An antibody Fv against a DUF3301 domain-containing protein

The starting design was an antibody Fv that lay across the strands and an adjoining loop of a DUF3301 domain-containing protein from Pseudomonadota. However plausible, all structures and binding effects described here were computed, not measured.

Target: MGSGGWELFGLVVLAGGAWLWLDSLKARDAGIAAARAACQSEDLQLLDDTVAISSLRLARNDDGRLLLRRVYDFEYSDTGDNRRHGSVVMLGHRVVVLNLGLRLVPPQRALH

Starting design: VH: QITLKESGPTLVKPTQTLTLTCTFSGFSLTNHNDIISWIRQPPGKALEWLASINSDDDKAYNPSLKSRLTVTKDTSKNQVVLTMTNMDPVDTATYYCARSDHLGFDYWGQGTLVTVSS VL: DIQMTQSPSSLSTSVGDRVTITCRASQDIVFLLAWYQQKPGKAPKLLIYDASSLQSGVASRFSGSGSGTDFTFTISSLQPEDVATYFCQQYYSNLYTFGQGTKLEIK

Backbone model:
């Protein structure tokens, strides 16, 4: 790295970008795991690995810290031949709620 | 700009069936995360959720009223229809349709007062 | 069935005062709670979602806090246009339930 303001600015941008990338991977992995577990517990089949983000917002957790609130869409089947949509709401890396159609299944209840 | 509007009769006699239509604009019910719900408010009382429907035609009903409620949609007309059978004076309320996307209800219609009396 | 209990049922206070309204859930709802403002003859307006997140276009004097079963809604400095009924709503379960409301007036 050279010297001066441009080098420091570039390093900060790269560090921030890397953090955001890693944070997004962790959130996605946690969301996929929760969706798979919920589908398995309800004898449903999680379809396709096409988990996609559908909403991104800033929110605060219980401690008041600012976190990213992400909603991930996924598909599942209850018959083996249909496709239904679900979603999982993440606050940071924590699963807040998992939705199978219109059924809101909170992680504390859904994952028993 | 997202708007919703309730339409239907304002006076219904006991035992009759109420049919309300929610017409919305500014979005289409094509995204499964967009949920249209019916919610009522008796005069001076708390709001009560009745039914919900999404683009996948998933439906949910308030269990205490489920036998009396039917919700349907017509995506081509941007309409959601609530049917409530065997109306009683205790069902007198303002009826709202509202939209949510797994947050609270962020868009509401103006509401329609339905009075049930002889 | 998750029951939502608000306190107080009505409140009369002065412009500029801090207003605090509480909402208690009959079971743990994490933070899946919204706060609404409803003026007479109007539809409810969403102010706060996820217990503490401010809805877009809502004034910063409104805030929310809490998790689990106990939640608080605060107006930091009451304005004349804030005269309304305020209520909470849980969306932890697919049987959505609302608090009975708190009528806020200016004395």
């Amino acid at each position: 790295m050279g010297s001066g303001g441009w080098e420091l600015f570039g390093l900060v941008v790269l560090a921030g970008g890397a953090w955001l990338w890693l944070d997004s991977l962790k959130a996605r992995d946690a969301g996929i795991a929760a969706a798979r577990a919920a589908c398995q517990s309800e004898d449903l089949q999680l379809l396709d690995d096409t988990v996609a983000i559908s909403s991104l917002r800033l929110a605060r957790n219980d401690d008041g810290r600012l976190l990213l609130r992400r909603v991930y869409d996924f598909e599942y089947s209850d018959t083996g031949d249909n496709r239904r949509h679900g979603s999982v709401v993440m606050l940071g890396h924590r699963v807040v709620v998992l939705n199978l159609g219109l059924r809101l299944v909170p992680p504390q209840r859904a994952l028993h | 700009q997202i708007t919703l509007k309730e339409s239907g009769p304002t006076l219904v006699k006991p035992t009759q069936t109420l049919t309300l239509t929610c017409t919305f604009s500014g979005f289409s019910l094509t995204n499964h995360n967009d949920i249209i719900s019916w919610i009522r408010q008796p005069p001076g009382k708390a709001l009560e959720w009745l039914a919900s429907i999404n683009s996948d035609d998933d439906k949910a009903y308030n269990p205490s009223l489920k036998s009396r409620l039917t919700v349907t949609k017509d995506t081509s007309k941007n309409q959601v229809v609530l049917t409530m059978t065997n109306m009683d004076p205790v069902d007198t309320a303002t009826y709202y349709c509202a939209r949510s996307d797994h947050l609270g209800f962020d868009y509401w219609g103006q509401g329609t007062l339905v009075t049930v009396s002889s | 069935d998750i029951q939502m209990t608000q306190s107080p049922s009505s409140l009369s206070t002065s412009v500029g005062d801090r207003v605090t309204i509480t909402c208690r859930a009959s079971q743990d709802i994490v933070f899946l709670l919204a706060w609404y403002q409803q003026k007479p003859g109007k539809a409810p307006k969403l102010l706060i979602y996820d217990a503490s997140s401010l809805q877009s276009g809502v004034a910063s004097r409104f805030s929310g806090s809490g998790s689990g079963t106990d939640f608080t809604f605060t107006i930091s400095s009451l304005q004349p246009e804030d005269v309304a009924t305020y209520f909470c709503q849980q969306y932890y379960s697919n049987l959505y339930t609302f608090g009975q409301g708190t009528k806020l007036e200016i004395k």

Binder residues carry H: for the heavy chain or L: for the light chain, and target residues have no prefix. Numbering is sequential along each chain and follows no antibody scheme.

On the polar side of the site, H:H32 and H:N33 hydrogen-bonded to D73, and H:D56 to H85. H:I35, H:N54, H:D58 and H:A60 surrounded L102 in the target loop. H:L103 rested against R57 and R69, and L:D50 formed a salt bridge with R69. L:F31 and L:L32 covered the hydrophobic strand residues L91, V96 and V97. Each candidate was made from, and compared with, the best design so far, called the reference.

1. H:D56N + H:L103V + L:Y92K was expected to be a weaker binder. The edits removed the charge beside H85, shortened the leucine against R57 and R69, and put a lysine near L104. The complex could not be modelled reliably, so the cause remained open.

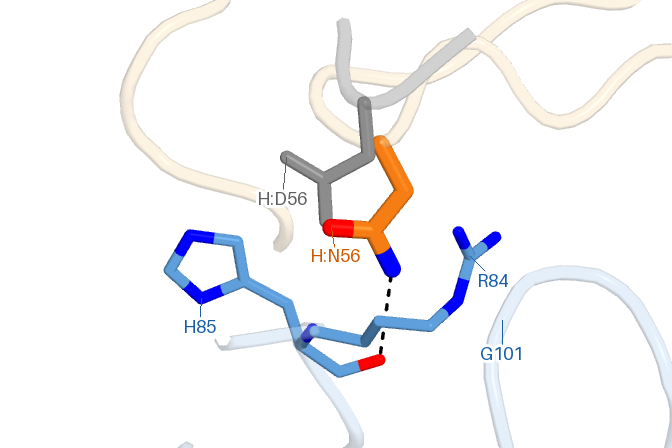
Close-up of H:D56N, with the old side chain gray, the new one orange, and target residues R84, H85 and G101 blue. Dashes in these pictures mark polar contacts in a single prediction; the description keeps to bonds found in a majority of the models.

2. L:S93V left predicted affinity about the same. Serine and valine at this CDR-L3 position both only grazed L104, so the added hydrophobic surface probably found little to cover.

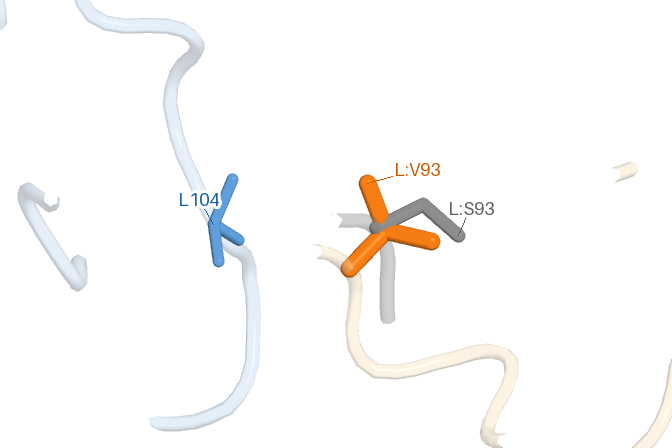
L:S93V beside target residue L104.

3. L:S52N was computed to be roughly neutral. The CDR-L2 serine had brushed R60, whereas the longer asparagine hydrogen-bonded to the backbone of R60 and N61. Such bonds may merely replace those made with water.

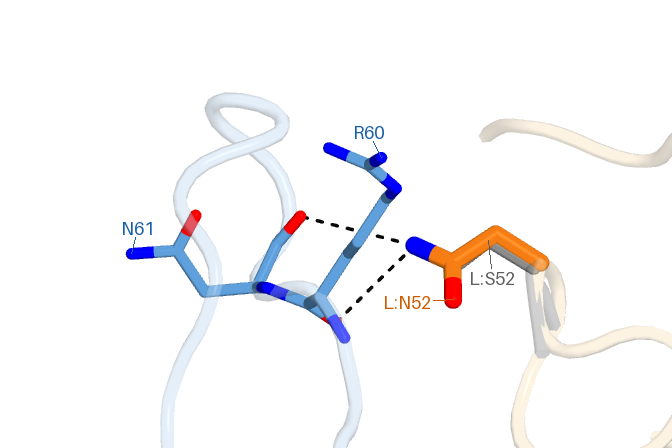
L:S52N with target residues R60 and N61.

4. H:H32E + L:F31Y + L:Y92F was predicted to destabilize the complex greatly. Glutamate replaced a histidine bonded to D73, inviting repulsion, while a hydroxyl was added near L91 and V96 and another removed near L104. With no dependable structure, these effects could not be separated.

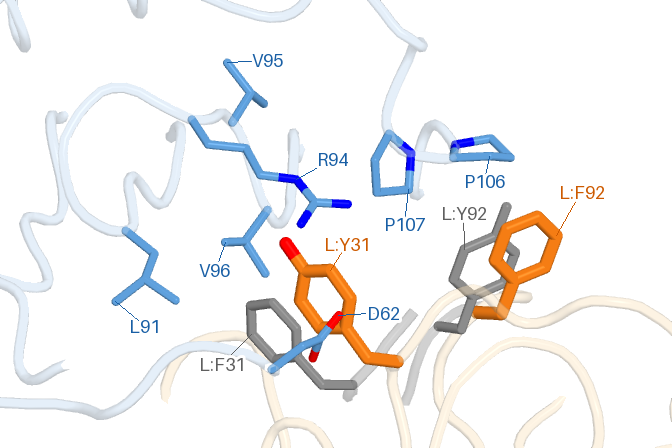
L:F31Y and L:Y92F among target residues including L91, V96 and P106.

5. With H:I35M, predicted affinity hardly moved. Methionine in CDR-H1 lay against L102 as isoleucine had, suggesting that either hydrophobic side chain served. A new salt bridge between L:D28 and R109 brought no evident benefit.

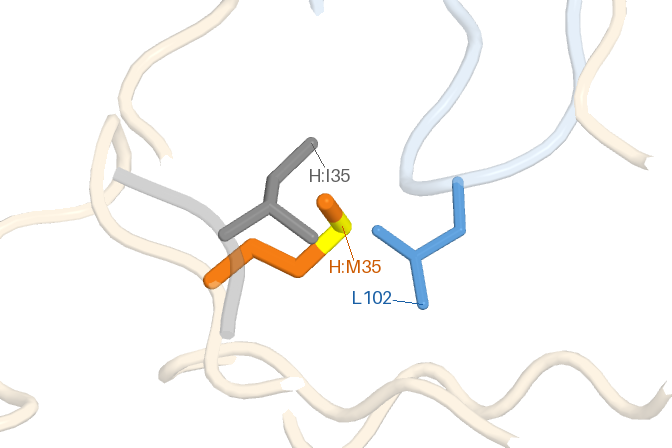
H:I35M next to target residue L102.

6. L:D50N + L:S93M was computed to be unfavorable. Neutral asparagine could not keep the CDR-L2 salt bridge to R69, a plausible cost. However, methionine also added bulk near L104, and no reliable binding mode emerged to distinguish the two.

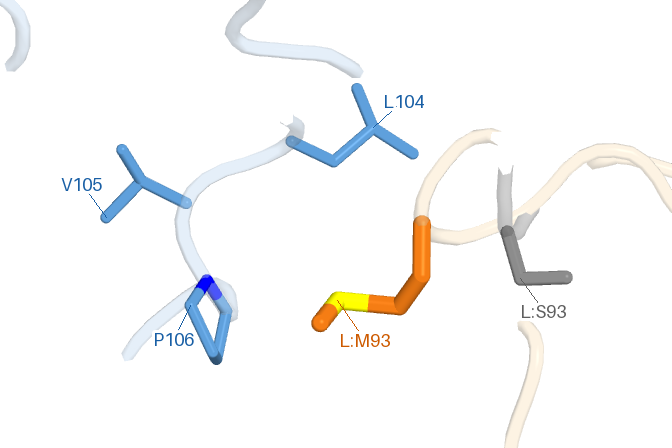
L:S93M near target residues L104, V105 and P106.

7. Predicted affinity was lower with H:S52R. The small CDR-H2 serine had sat at the edge of L102. A long, charged arginine may have crowded the residues around that leucine, although its placement was uncertain.

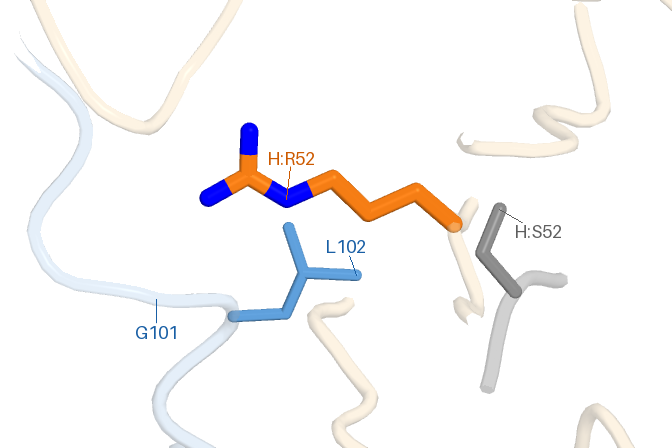
H:S52R with target residues G101 and L102.

8. H:N33G was expected to bind about as well as the reference. Glycine gave up the hydrogen bonds to S54 and D73, while L:N94 gained contact with L102. Either those bonds contributed little or the new contact offset their loss.

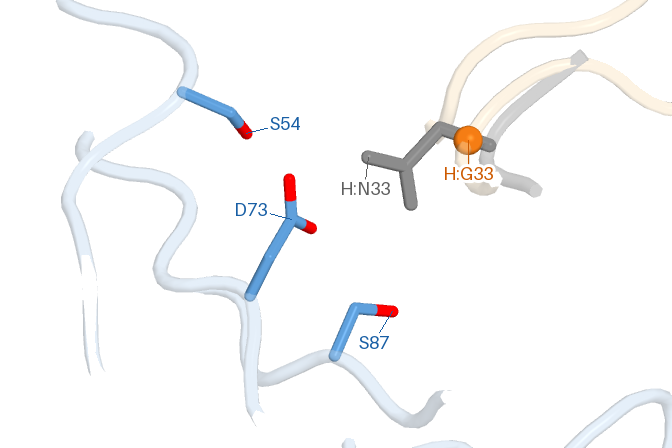
H:N33G with target residues S54, D73 and S87.

9. The modelled interface deteriorated sharply with H:N54M + L:Y92M + L:S93V. H:N54 had lain against L102, and the two light-chain residues had skirted L104. The new arrangement was unresolved, but since L:S93V alone was neutral, suspicion fell on the methionines.

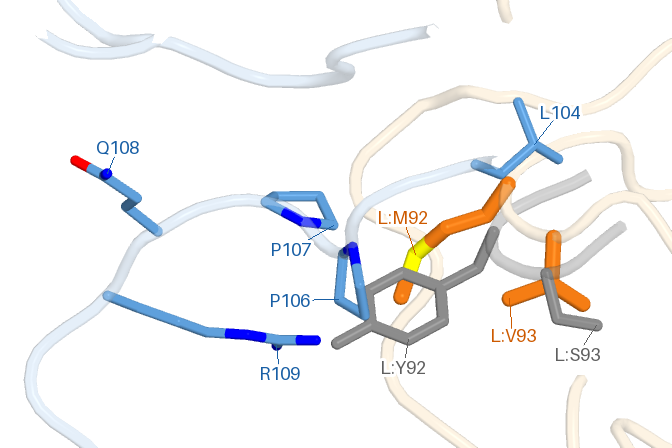
L:Y92M and L:S93V by target residues L104 and P106 to R109.

10. H:N33D + L:N94P was expected to be a stronger binder and replaced the starting design as the reference. In CDR-L3, asparagine had met only R103, whereas proline lay along L102, R103 and L104. L:Y92 also settled against V97 and L104, and L:V30 against V96. H:D33 lost the earlier hydrogen bonds and brought a like charge near D73. The rigid, nonpolar proline therefore seemed the likelier source of the gain, though it was never tested alone.

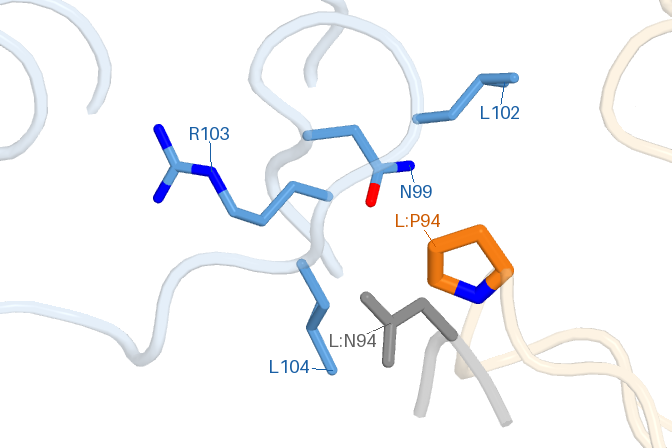
L:N94P with target residues N99, L102, R103 and L104.

11. L:Y96F was computed to be favorable and was carried forward. Neither ring at this CDR-L3 position made lasting contact with the target, so the contacts did not explain why removing the hydroxyl helped.

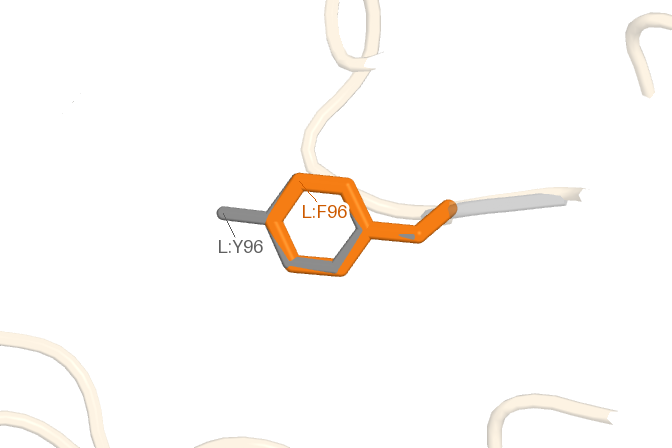
L:Y96F, with no target residue near enough to be drawn.

12. Predicted affinity was far lower with H:H32L + H:D33Y. Leucine could not reproduce the histidine's hydrogen bond to D73, and tyrosine traded the neighboring negative charge for a large ring. Crowding in CDR-H1 was possible, but the model was too uncertain to show it.

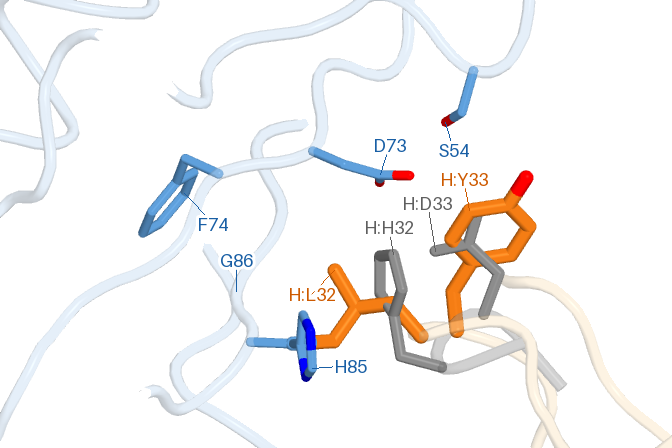
H:H32L and H:D33Y with target residues including S54, D73 and H85.

13. H:N54S + L:P94L was predicted to destabilize the complex severely. Both original residues had touched L102, and proline had also reached R103 and L104. A shorter serine and a more flexible leucine may have loosened the fit around this loop, though the new contacts could not be established.

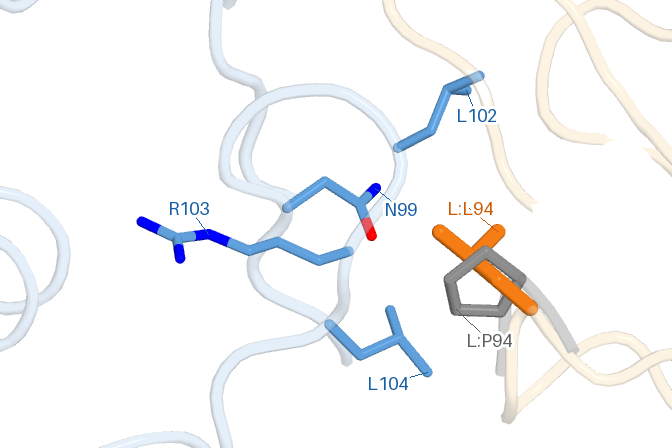
L:P94L with target residues N99 and L102 to L104.

14. The modelled interface improved with L:F31I, which entered the reference. Isoleucine in CDR-L1 leaned on L91 just as phenylalanine had. The smaller, branched side chain perhaps fitted this hydrophobic spot more comfortably.

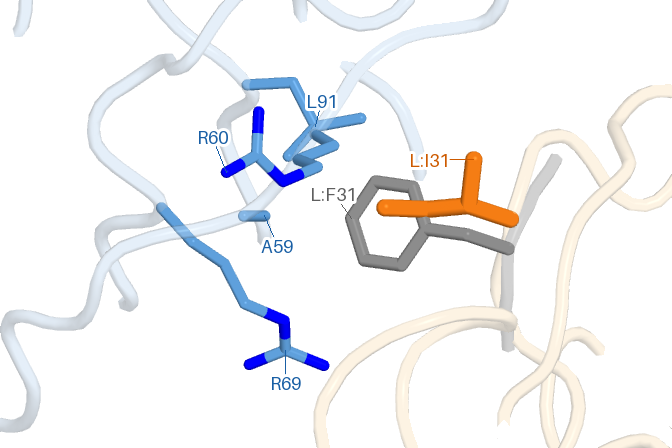
L:F31I among target residues A59, R60, R69 and L91.

15. H:D33S + L:V30P + L:P94Y was expected to be a much weaker binder. Serine lost a hydrogen bond to S54 that H:D33 had by then formed. L:P30 kept V96 but lost R94, and L:L32 parted from V96. L:Y94 met N99 and L102 but left R103 and L104. These scattered losses apparently outweighed a new contact between L:Y49 and R57.

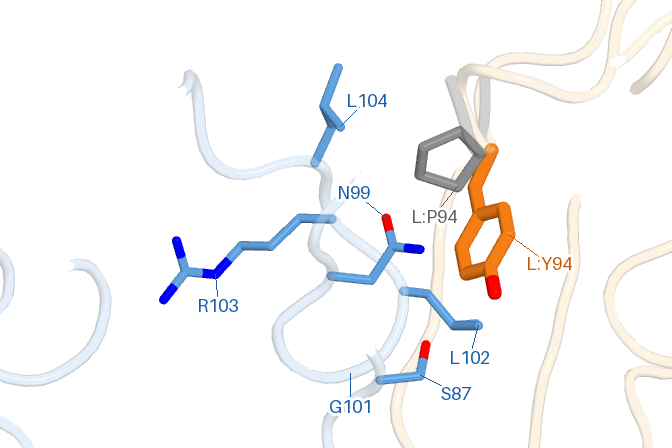
L:P94Y with target residues including N99, L102, R103 and L104.

16. H:S52L + L:Y92M was computed to be highly unfavorable. Leucine added bulk beside L102, as arginine had earlier, and methionine replaced the ring lying on V97 and L104. Either could have spoiled the fit, and no trustworthy structure was obtained.

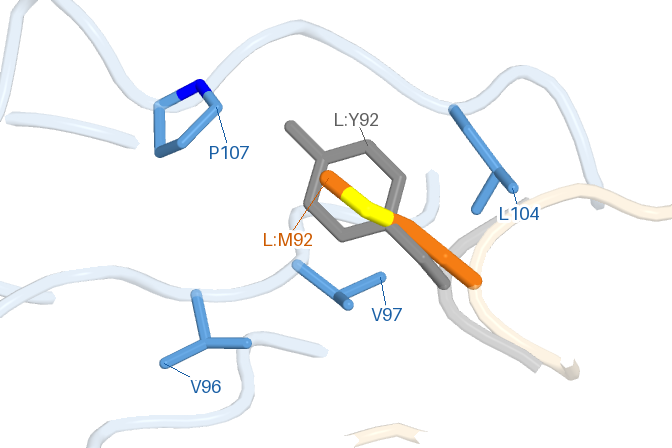
L:Y92M with target residues V96, V97, L104 and P107.

17. H:T30S + H:H32P + H:D56S was predicted to stabilize the complex, and all three edits were kept. Neither H:T30 nor H:S30 engaged the target consistently. H:P32 stayed against H85 but gave up D73, while H:S56 lost the aspartate's hydrogen bonds and only skimmed H85. The contacts did not account for the gain, though proline may have stiffened CDR-H1 in a useful shape.

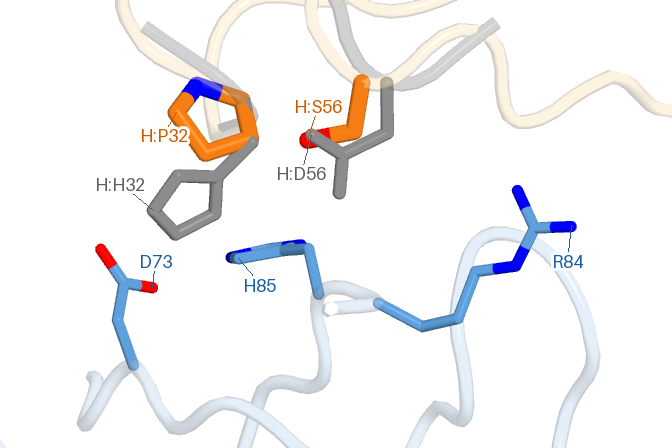
H:D56S and H:H32P with target residues D73, R84 and H85.

18. With L:V30W, predicted affinity was much lower. Tryptophan retained the CDR-L1 valine's contacts with R94 and V96 and also reached L91. The added contact did not explain the decline, but fitting so large a ring may have strained the loop.

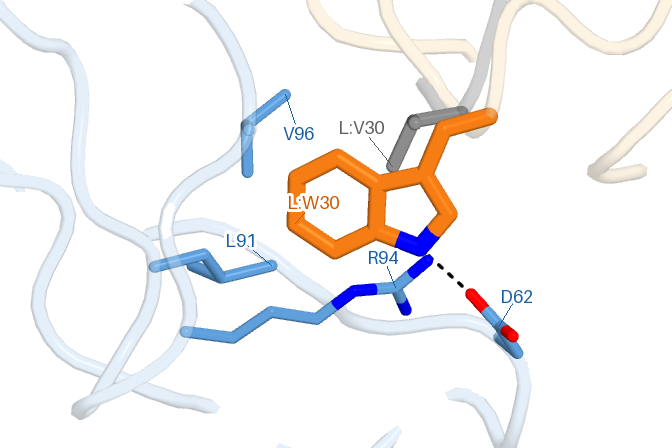
L:V30W among target residues D62, L91, R94 and V96.

Candidate 17 was the best overall and was expected to be a far stronger binder than the starting design. It carried H:T30S + H:H32P + H:N33D + H:D56S + L:F31I + L:N94P + L:Y96F, and its interface was modelled with confidence.

Final design: VH: QITLKESGPTLVKPTQTLTLTCTFSGFSLSNPDDIISWIRQPPGKALEWLASINSSDDKAYNPSLKSRLTVTKDTSKNQVVLTMTNMDPVDTATYYCARSDHLGFDYWGQGTLVTVSS VL: DIQMTQSPSSLSTSVGDRVTITCRASQDIVILLAWYQQKPGKAPKLLIYDASSLQSGVASRFSGSGSGTDFTFTISSLQPEDVATYFCQQYYSPLFTFGQGTKLEIK

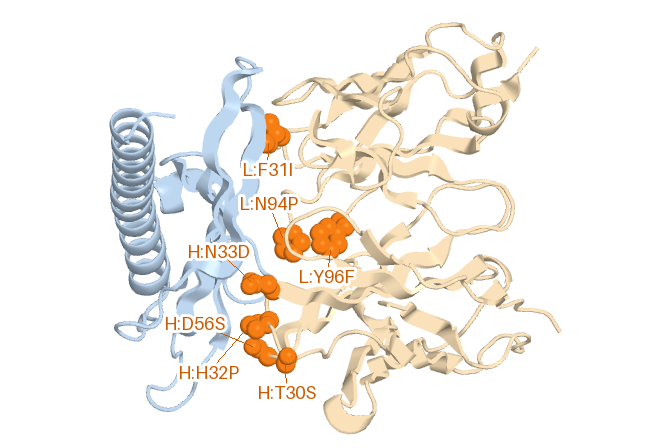
The whole final complex, with the target pale blue, the binder pale orange, and side chains that differ from the start as orange spheres.

The predictions favored close, largely nonpolar cover of the target loop. L:P94 lay along L102 to L104, L:Y92 bridged V97 and L104, and H:I35, H:D58 and H:A60 gathered around L102. On the hydrophobic strands they favored compact, branched side chains, with L:V30 at V96 and L:I31 at L91. The basic patch at R57 and R69 was met by the acidic L:D50, the aliphatic H:L103, and hydrogen bonds from L:Y49 and H:H102. Around D73 and H85, several hydrogen bonds appeared dispensable, and the preferred design had H:P32 against H85 and H:D33 bonded to S54. Away from direct contact, L:F96 was preferred to tyrosine.

The clearest things to avoid, each computed to be unfavorable alone, were tryptophan in place of L:V30 and arginine in place of H:S52. Replacing L:Y92, L:P94, L:D50, H:N54 or H:L103 also went with lower predicted affinity, though only in combined edits. On the whole, the predictions favored side chains that fitted the available space over added bulk or extra hydrogen bonds.